# Designing a minibinder against an arginine-rich site on an FMN reductase-like protein

This site mixes charged arginines and small polar groups with patches of hydrophobic surface. A binder has to cover the greasy parts while compensating every polar group that it pulls away from water. The target is an NADPH-dependent FMN reductase-like domain-containing protein from Sphingomonadaceae, and the sequence may be just one domain of it.

Target sequence: MTVIATSARRGSLASFENAYAVAIQLRENTGIDQFVVGTDNPLQPFRVSRCRPQHPEHLLAMVA

Starting minibinder, 88 residues: SEKEEKIKKLAREVVKVMKKNLKKAPYLKPQVKYLEEALKENDIEDIKDILDFIYERMQQMLEISKDPELRKIYKELIKILEKFMKLQ

All structures and binding effects here come from computation, not experiment.

In the starting model, binder helices 2 and 3 form the interface. Their acidic residues face target Arg9 and Arg10, binder Phe53 covers target Leu13 and Ala14, and the end of helix 3 reaches target Arg47 and Arg50. Each round modifies the baseline, meaning the best design so far.

## Round 1: D49N

Binder Asp49, on helix 3, lies against target Ser7 and makes backbone-mediated hydrogen bonds with Ser7 and Arg10. The D49N variant is predicted to bind about as well, and the baseline stays.

Asn49 hydrogen-bonds to the backbone of target Ala5 and touches Arg10. One set of polar contacts seems to replace another, so the aspartate's charge probably adds little.

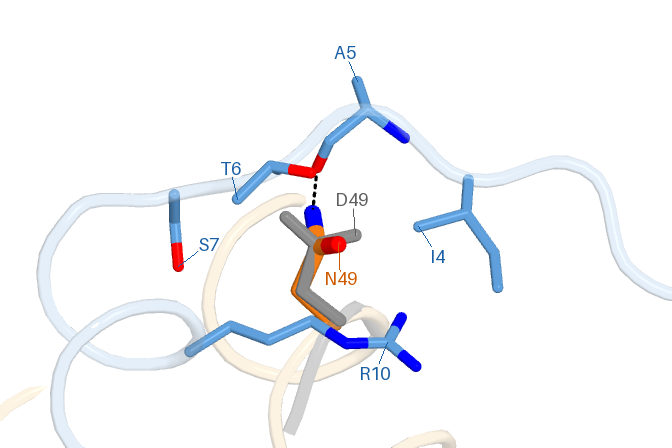
D49N, with the old side chain in gray, the new one in orange, and target residues including Ala5, Ser7 and Arg10 in blue. The close-ups each come from a single predicted structure, whose polar contacts are dashed; some don't hold up in repeat predictions, and the text doesn't count them.

## Round 2: E41I/D49Q

Binder Glu41, on helix 2, forms a salt bridge with target Arg9, while Asp49 sits by target Ser7 and Arg10. With E41I/D49Q, predicted binding deteriorates sharply.

The model cannot place this variant reliably. Losing a charge partner for Arg9 is a plausible cause, but the two substitutions cannot be separated.

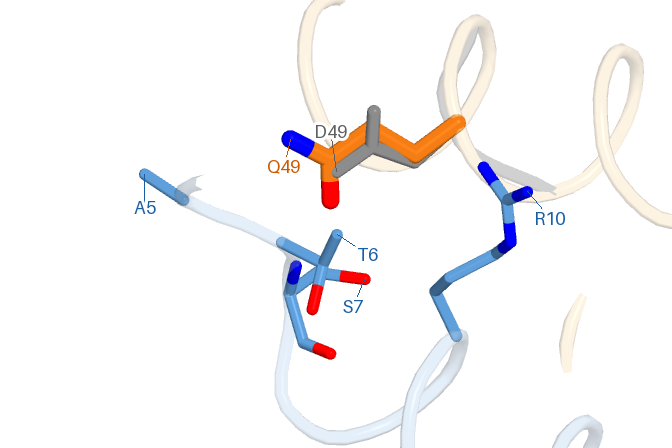
D49Q near target Ser7 and Arg10, with the variant laid onto the earlier design's pose.

## Round 3: R57V

Binder Arg57, on helix 3, hydrogen-bonds to target Asn18. Were the binder to take on R57V, the expected result would be a large loss of binding.

No dependable binding mode emerges. Valine has neither the reach nor the hydrogen-bond donors of arginine, and it suits a helix less well, any of which could contribute.

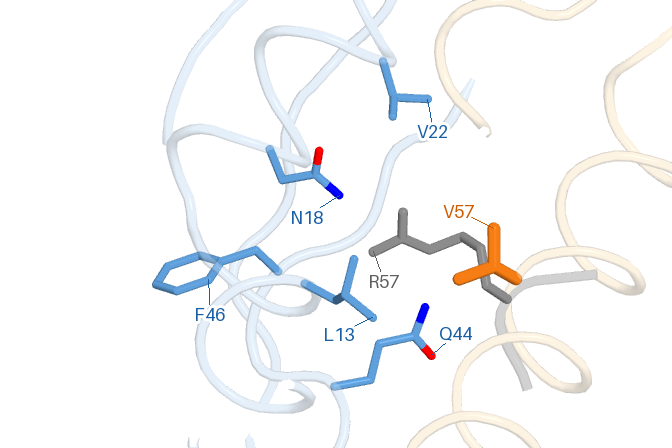
R57V with target Leu13, Asn18, Val22, Gln44 and Phe46.

## Round 4: I64E

Binder Ile64, late in helix 3, rests against target Arg50 and shares a backbone hydrogen bond with it. In the prediction, I64E performs better than the baseline and is carried forward.

Glu64 forms a salt bridge with target Arg47 and both touches and hydrogen-bonds to Ser49. Elsewhere, binder Tyr34 gains a hydrogen bond to target Ser12. Engaging more of the target's strand probably helps.

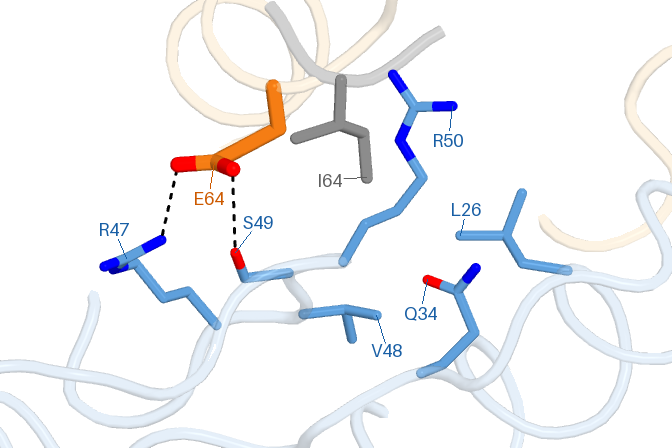
I64E beside target Arg47, Val48, Ser49 and Arg50.

## Round 5: E41K/E64D

Binder Glu41 pairs with target Arg9, and Glu64 with target Arg47 and Ser49. For E41K/E64D, the predicted outcome is a large loss of affinity, so both glutamates stay.

The complex is too uncertain to read contacts from. Lysine would put a positive charge beside Arg9, and the shorter aspartate might not reach Arg47. Either or both could be responsible.

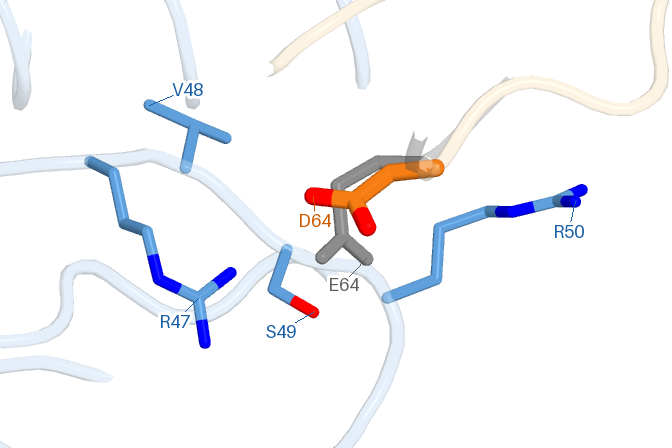
E64D near target Arg47 and Ser49, with the variant superimposed on the earlier design's pose.

## Round 6: Y27L

Binder Tyr27, on helix 2, covers target Val22, Gln25 and Leu26, with a backbone hydrogen bond to Gln25. The Y27L variant is predicted to bind worse and is dropped.

Leu27 keeps the hydrogen bond and the hydrophobic partners but no longer lies against Gln25. Binder Tyr34 loses its bond to target Ser12, and binder Arg57 switches from target Asn18 to the Phe46 backbone. The broad ring likely fills this patch more completely than leucine does.

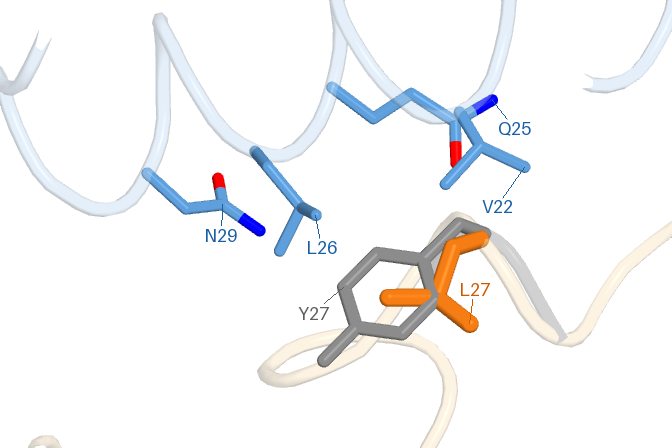
Y27L with target Val22, Gln25, Leu26 and Asn29.

## Round 7: D49E

In the current baseline, binder Asp49 touches target Ser7 and Arg10 without a salt bridge. With D49E, modelled binding improves, giving a new baseline.

Glu49 keeps both contacts and adds a salt bridge to Arg10, against which binder Asp52 now also rests. The extra methylene appears to bring the charge within useful range, which would also explain why neutralizing the shorter aspartate makes little difference.

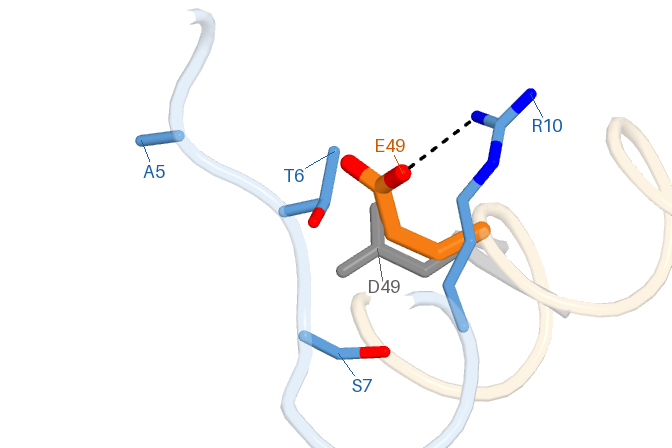
D49E with target Ala5, Thr6, Ser7 and Arg10.

## Round 8: F53I

Binder Phe53, in the middle of helix 3, nestles among target Arg10, Leu13, Ala14 and Gln44, with a backbone hydrogen bond to Gln44. Adopting F53I would be expected to weaken binding greatly.

The variant has no trustworthy placement. Isoleucine is also hydrophobic, so the size and flat shape of the ring probably matter here.

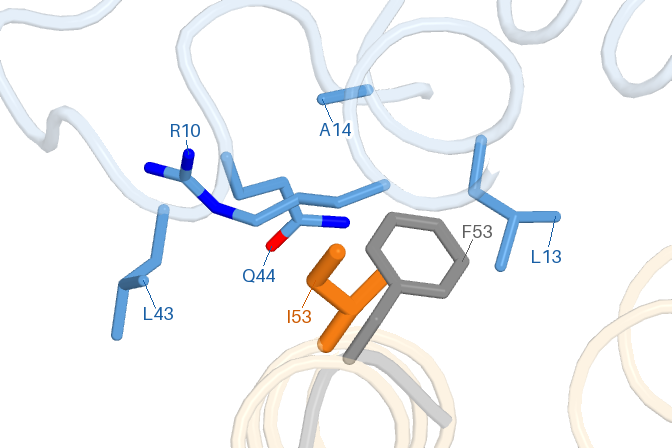
F53I among target Arg10, Leu13, Ala14 and Gln44.

## Round 9: Y34L

Binder Tyr34, on helix 2, lies across target Arg9, Ser12 and Leu13. The Y34L variant is computed to perform on par with the baseline, and tyrosine is retained.

Leu34 still touches Arg9 and Leu13 but not Ser12, while binder Ile50 gains contact with Leu13. Nonpolar bulk seems to do most of the work at this position.

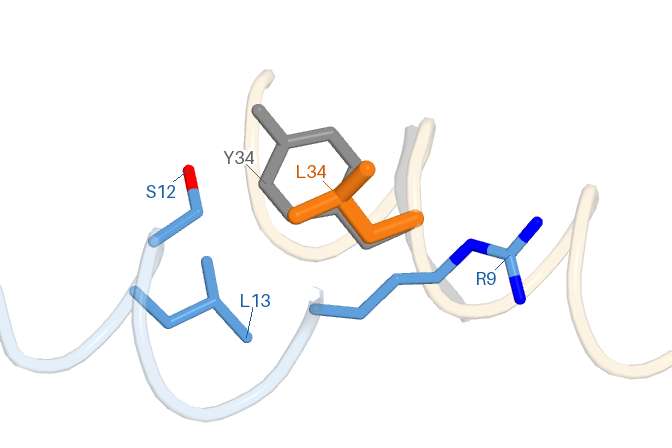
Y34L against target Arg9, Ser12 and Leu13.

## Round 10: F53Q

This substitution puts a polar amide where binder Phe53 meets target Arg10, Leu13, Ala14 and Gln44. The prediction for F53Q is a steep drop in affinity.

The binder shifts on the target, with Gln53 touching target Gly11 and hydrogen-bonding to its backbone. Binder Tyr27 moves from target Leu26 toward Asn18 and Ala21, and binder Tyr34 leaves target Arg9. Together with F53I, this suggests that the ring anchors the whole interface.

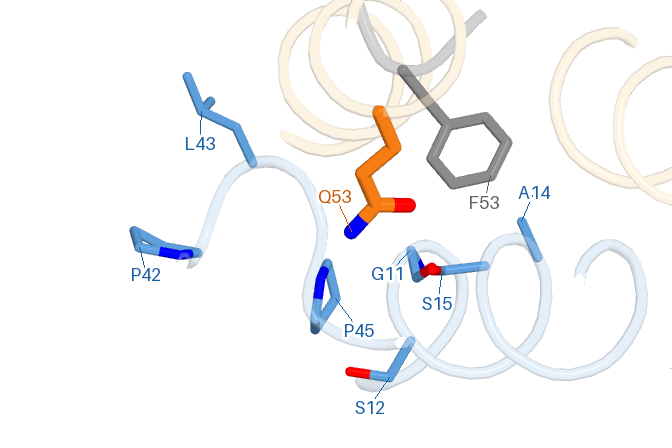
F53Q with target residues including Gly11, Ser12 and Ala14.

## Round 11: K24R/E56Q

Binder Lys24, on helix 1, has a backbone hydrogen bond with target Asn29, and binder Glu56, on helix 3, touches target Gln44. The K24R/E56Q variant is predicted to bind better, and both substitutions enter the baseline.

Arg24 only grazes Asn29. Gln56 keeps Gln44 and hydrogen-bonds to target Asn41, as Glu56 does in the starting model, and binder Ile50 picks up target Leu13. The contacts make Gln56 a tempting explanation, but neither substitution is tested alone.

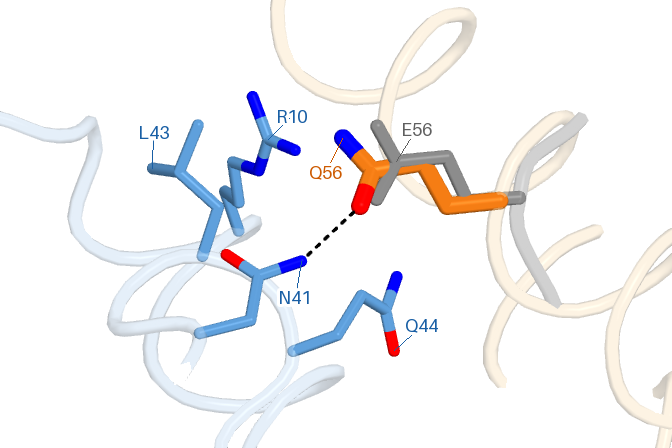
E56Q with target Arg10, Asn41, Leu43 and Gln44.

## Round 12: A38E

Binder Ala38, on helix 2, makes only glancing contact with target Arg9. With A38E, computed binding falls far below the baseline.

No reliable complex is obtained, although an acid near arginine looks attractive. Binder Glu37, Glu41 and Asp46 already surround Arg9, so another carboxylate may crowd or repel them.

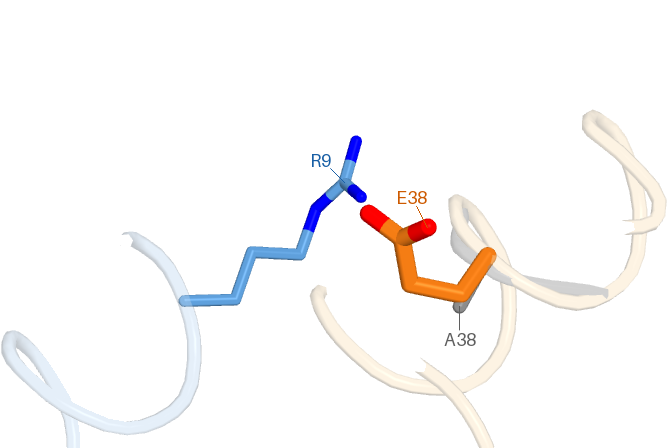
A38E near target Arg9, with the variant overlaid on the earlier design's pose.

## Round 13: E64F

Binder Glu64 has a salt bridge to target Arg47, a hydrogen bond to Ser49 and a backbone hydrogen bond with Arg50. Switching to E64F would leave predicted binding essentially unchanged, so the baseline stands.

Phe64 lies against target Arg47, Ser49 and Cys51, and binder Met61 gains contact with target Val22. Nonpolar contact apparently makes up for the lost salt bridge.

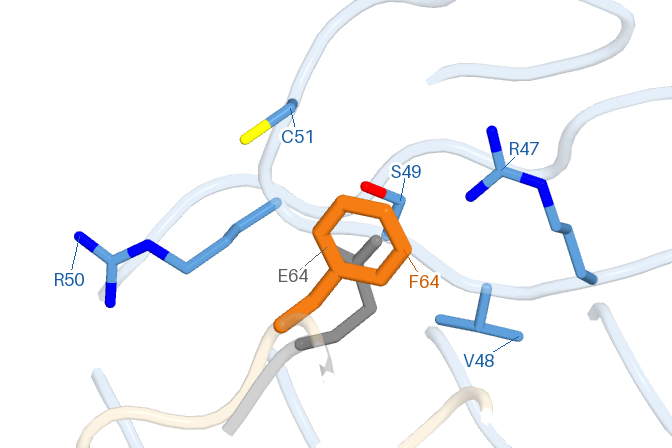
E64F along target Arg47, Ser49, Arg50 and Cys51.

## Round 14: D46Q

Binder Asp46, early in helix 3, hydrogen-bonds to target Ser7 and sits against Arg9 in a salt bridge. In the model, D46Q performs far worse than the baseline.

Its position on the target is uncertain. Glutamine removes the charge and lengthens the side chain, which probably spoils an arrangement that serves Ser7 and Arg9 at once.

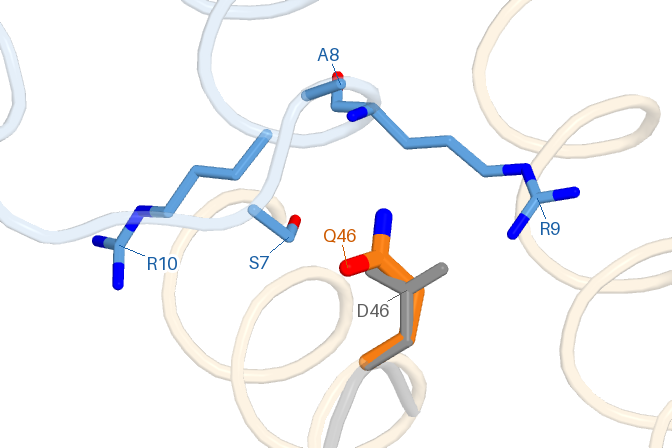
D46Q near target Ser7, Arg9 and Arg10, with the variant placed on the earlier design's pose.

## Round 15: A38V

Here binder Ala38, at the fringe of target Arg9, receives a branched, uncharged side chain. The predicted outcome of A38V is a large loss of affinity.

There are no dependable contacts to inspect. Since valine and glutamate both fare badly, limited room is a simpler explanation than charge, although alanine's strong helix preference may also count.

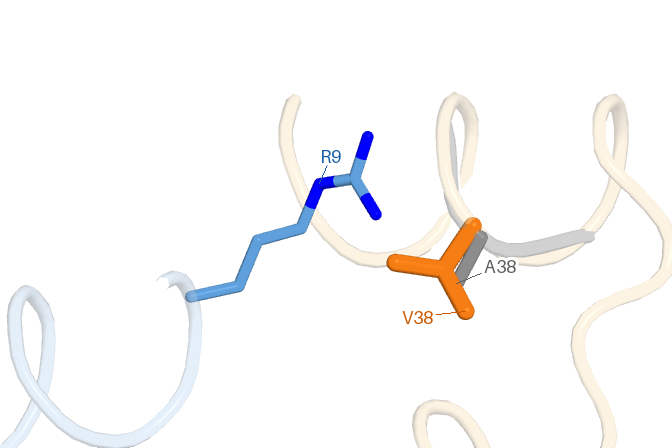
A38V beside target Arg9.

## Round 16: E49Y

Binder Glu49 contacts target Ser7 and Arg10, though its salt bridge is absent from this baseline's model. The E49Y variant is predicted to bind much worse.

Tyr49 touches target Arg10 and Leu43, and the charge network rearranges. Binder Asp52 loses its salt bridge to Arg10 and binder Ile50 leaves target Arg9, while binder Asp43 and Asp46 gain bridges to Arg9 and Arg10, respectively. The bulky ring likely disturbs a fit that these new pairs cannot replace.

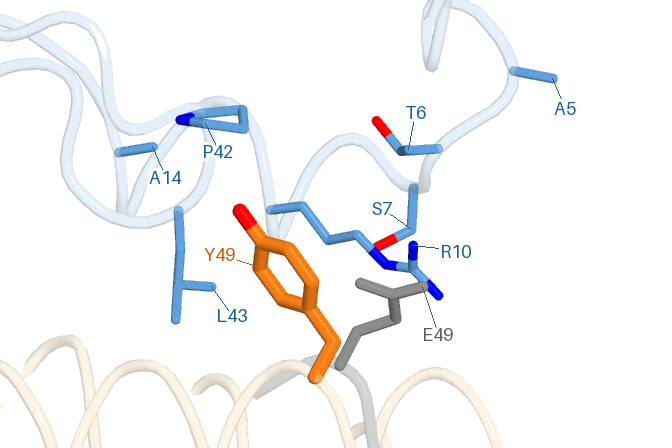
E49Y with target residues including Ser7, Arg10 and Leu43.

## Round 17: E64V

Binder Glu64 still engages target Arg47, Ser49 and Arg50. With E64V, predicted binding improves over the baseline, and the substitution is kept.

Val64 rests on Ser49 and retains the backbone hydrogen bond with Arg50, giving up the salt bridge and the Ser49 hydrogen bond. A compact side chain may fit here without the cost of desolvating a charge, but the contacts do not really explain why valine beats glutamate while the similar isoleucine trails it.

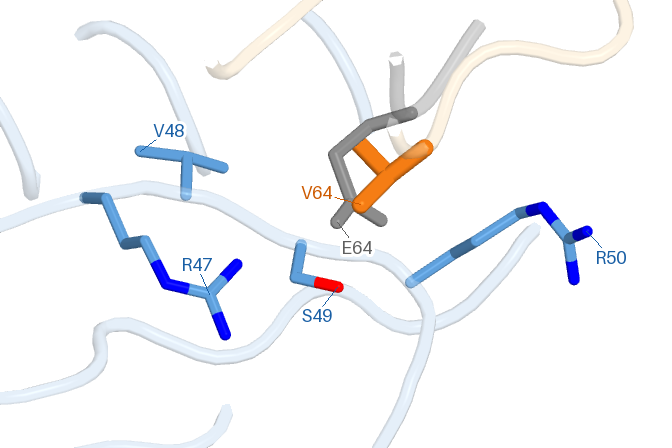
E64V beside target Arg47, Val48, Ser49 and Arg50.

## The final design: K24R/D49E/E56Q/I64V

The best design overall comes from round 17. It is predicted to bind far better than the starting design, and its interface is modelled with confidence.

Final sequence: SEKEEKIKKLAREVVKVMKKNLKRAPYLKPQVKYLEEALKENDIEDIKEILDFIYQRMQQMLEVSKDPELRKIYKELIKILEKFMKLQ

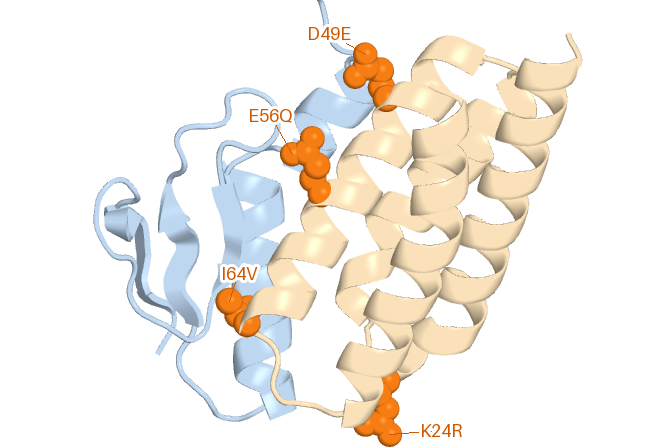
The final complex, with the target in pale blue, the binder in pale orange, and side chains that differ from the start as orange spheres.

## What this target wants from a binder

The predictions favor an aromatic anchor at binder position 53, over target Leu13 and Ala14, where neither isoleucine nor glutamine can replace phenylalanine. They also prefer tyrosine to leucine at binder position 27, against target Val22, Gln25 and Leu26, whereas position 34 accepts either.

Around target Arg9 and Arg10, they favor well-placed acids: binder Glu37, Glu41 and Asp46 for the first, Glu49 and Asp52 for the second. Asp46 and Glu49 have the most direct support, since Glu41 changes only in double substitutions and the others are untested.

Further along helix 3, the favored design has the long, polar Arg57 reaching target Asn18, and Gln56, introduced together with Arg24, bonding to target Asn41. Binder position 64 accepts varied chemistry, with valine predicted to be the best of those tried.

The models argue against enlarging binder Ala38, replacing Asp46 with glutamine or Arg57 with valine, and putting a bulky ring at position 49. A nearby target arginine is not reason enough to add an acid, which appears to help only where it has both room and reach.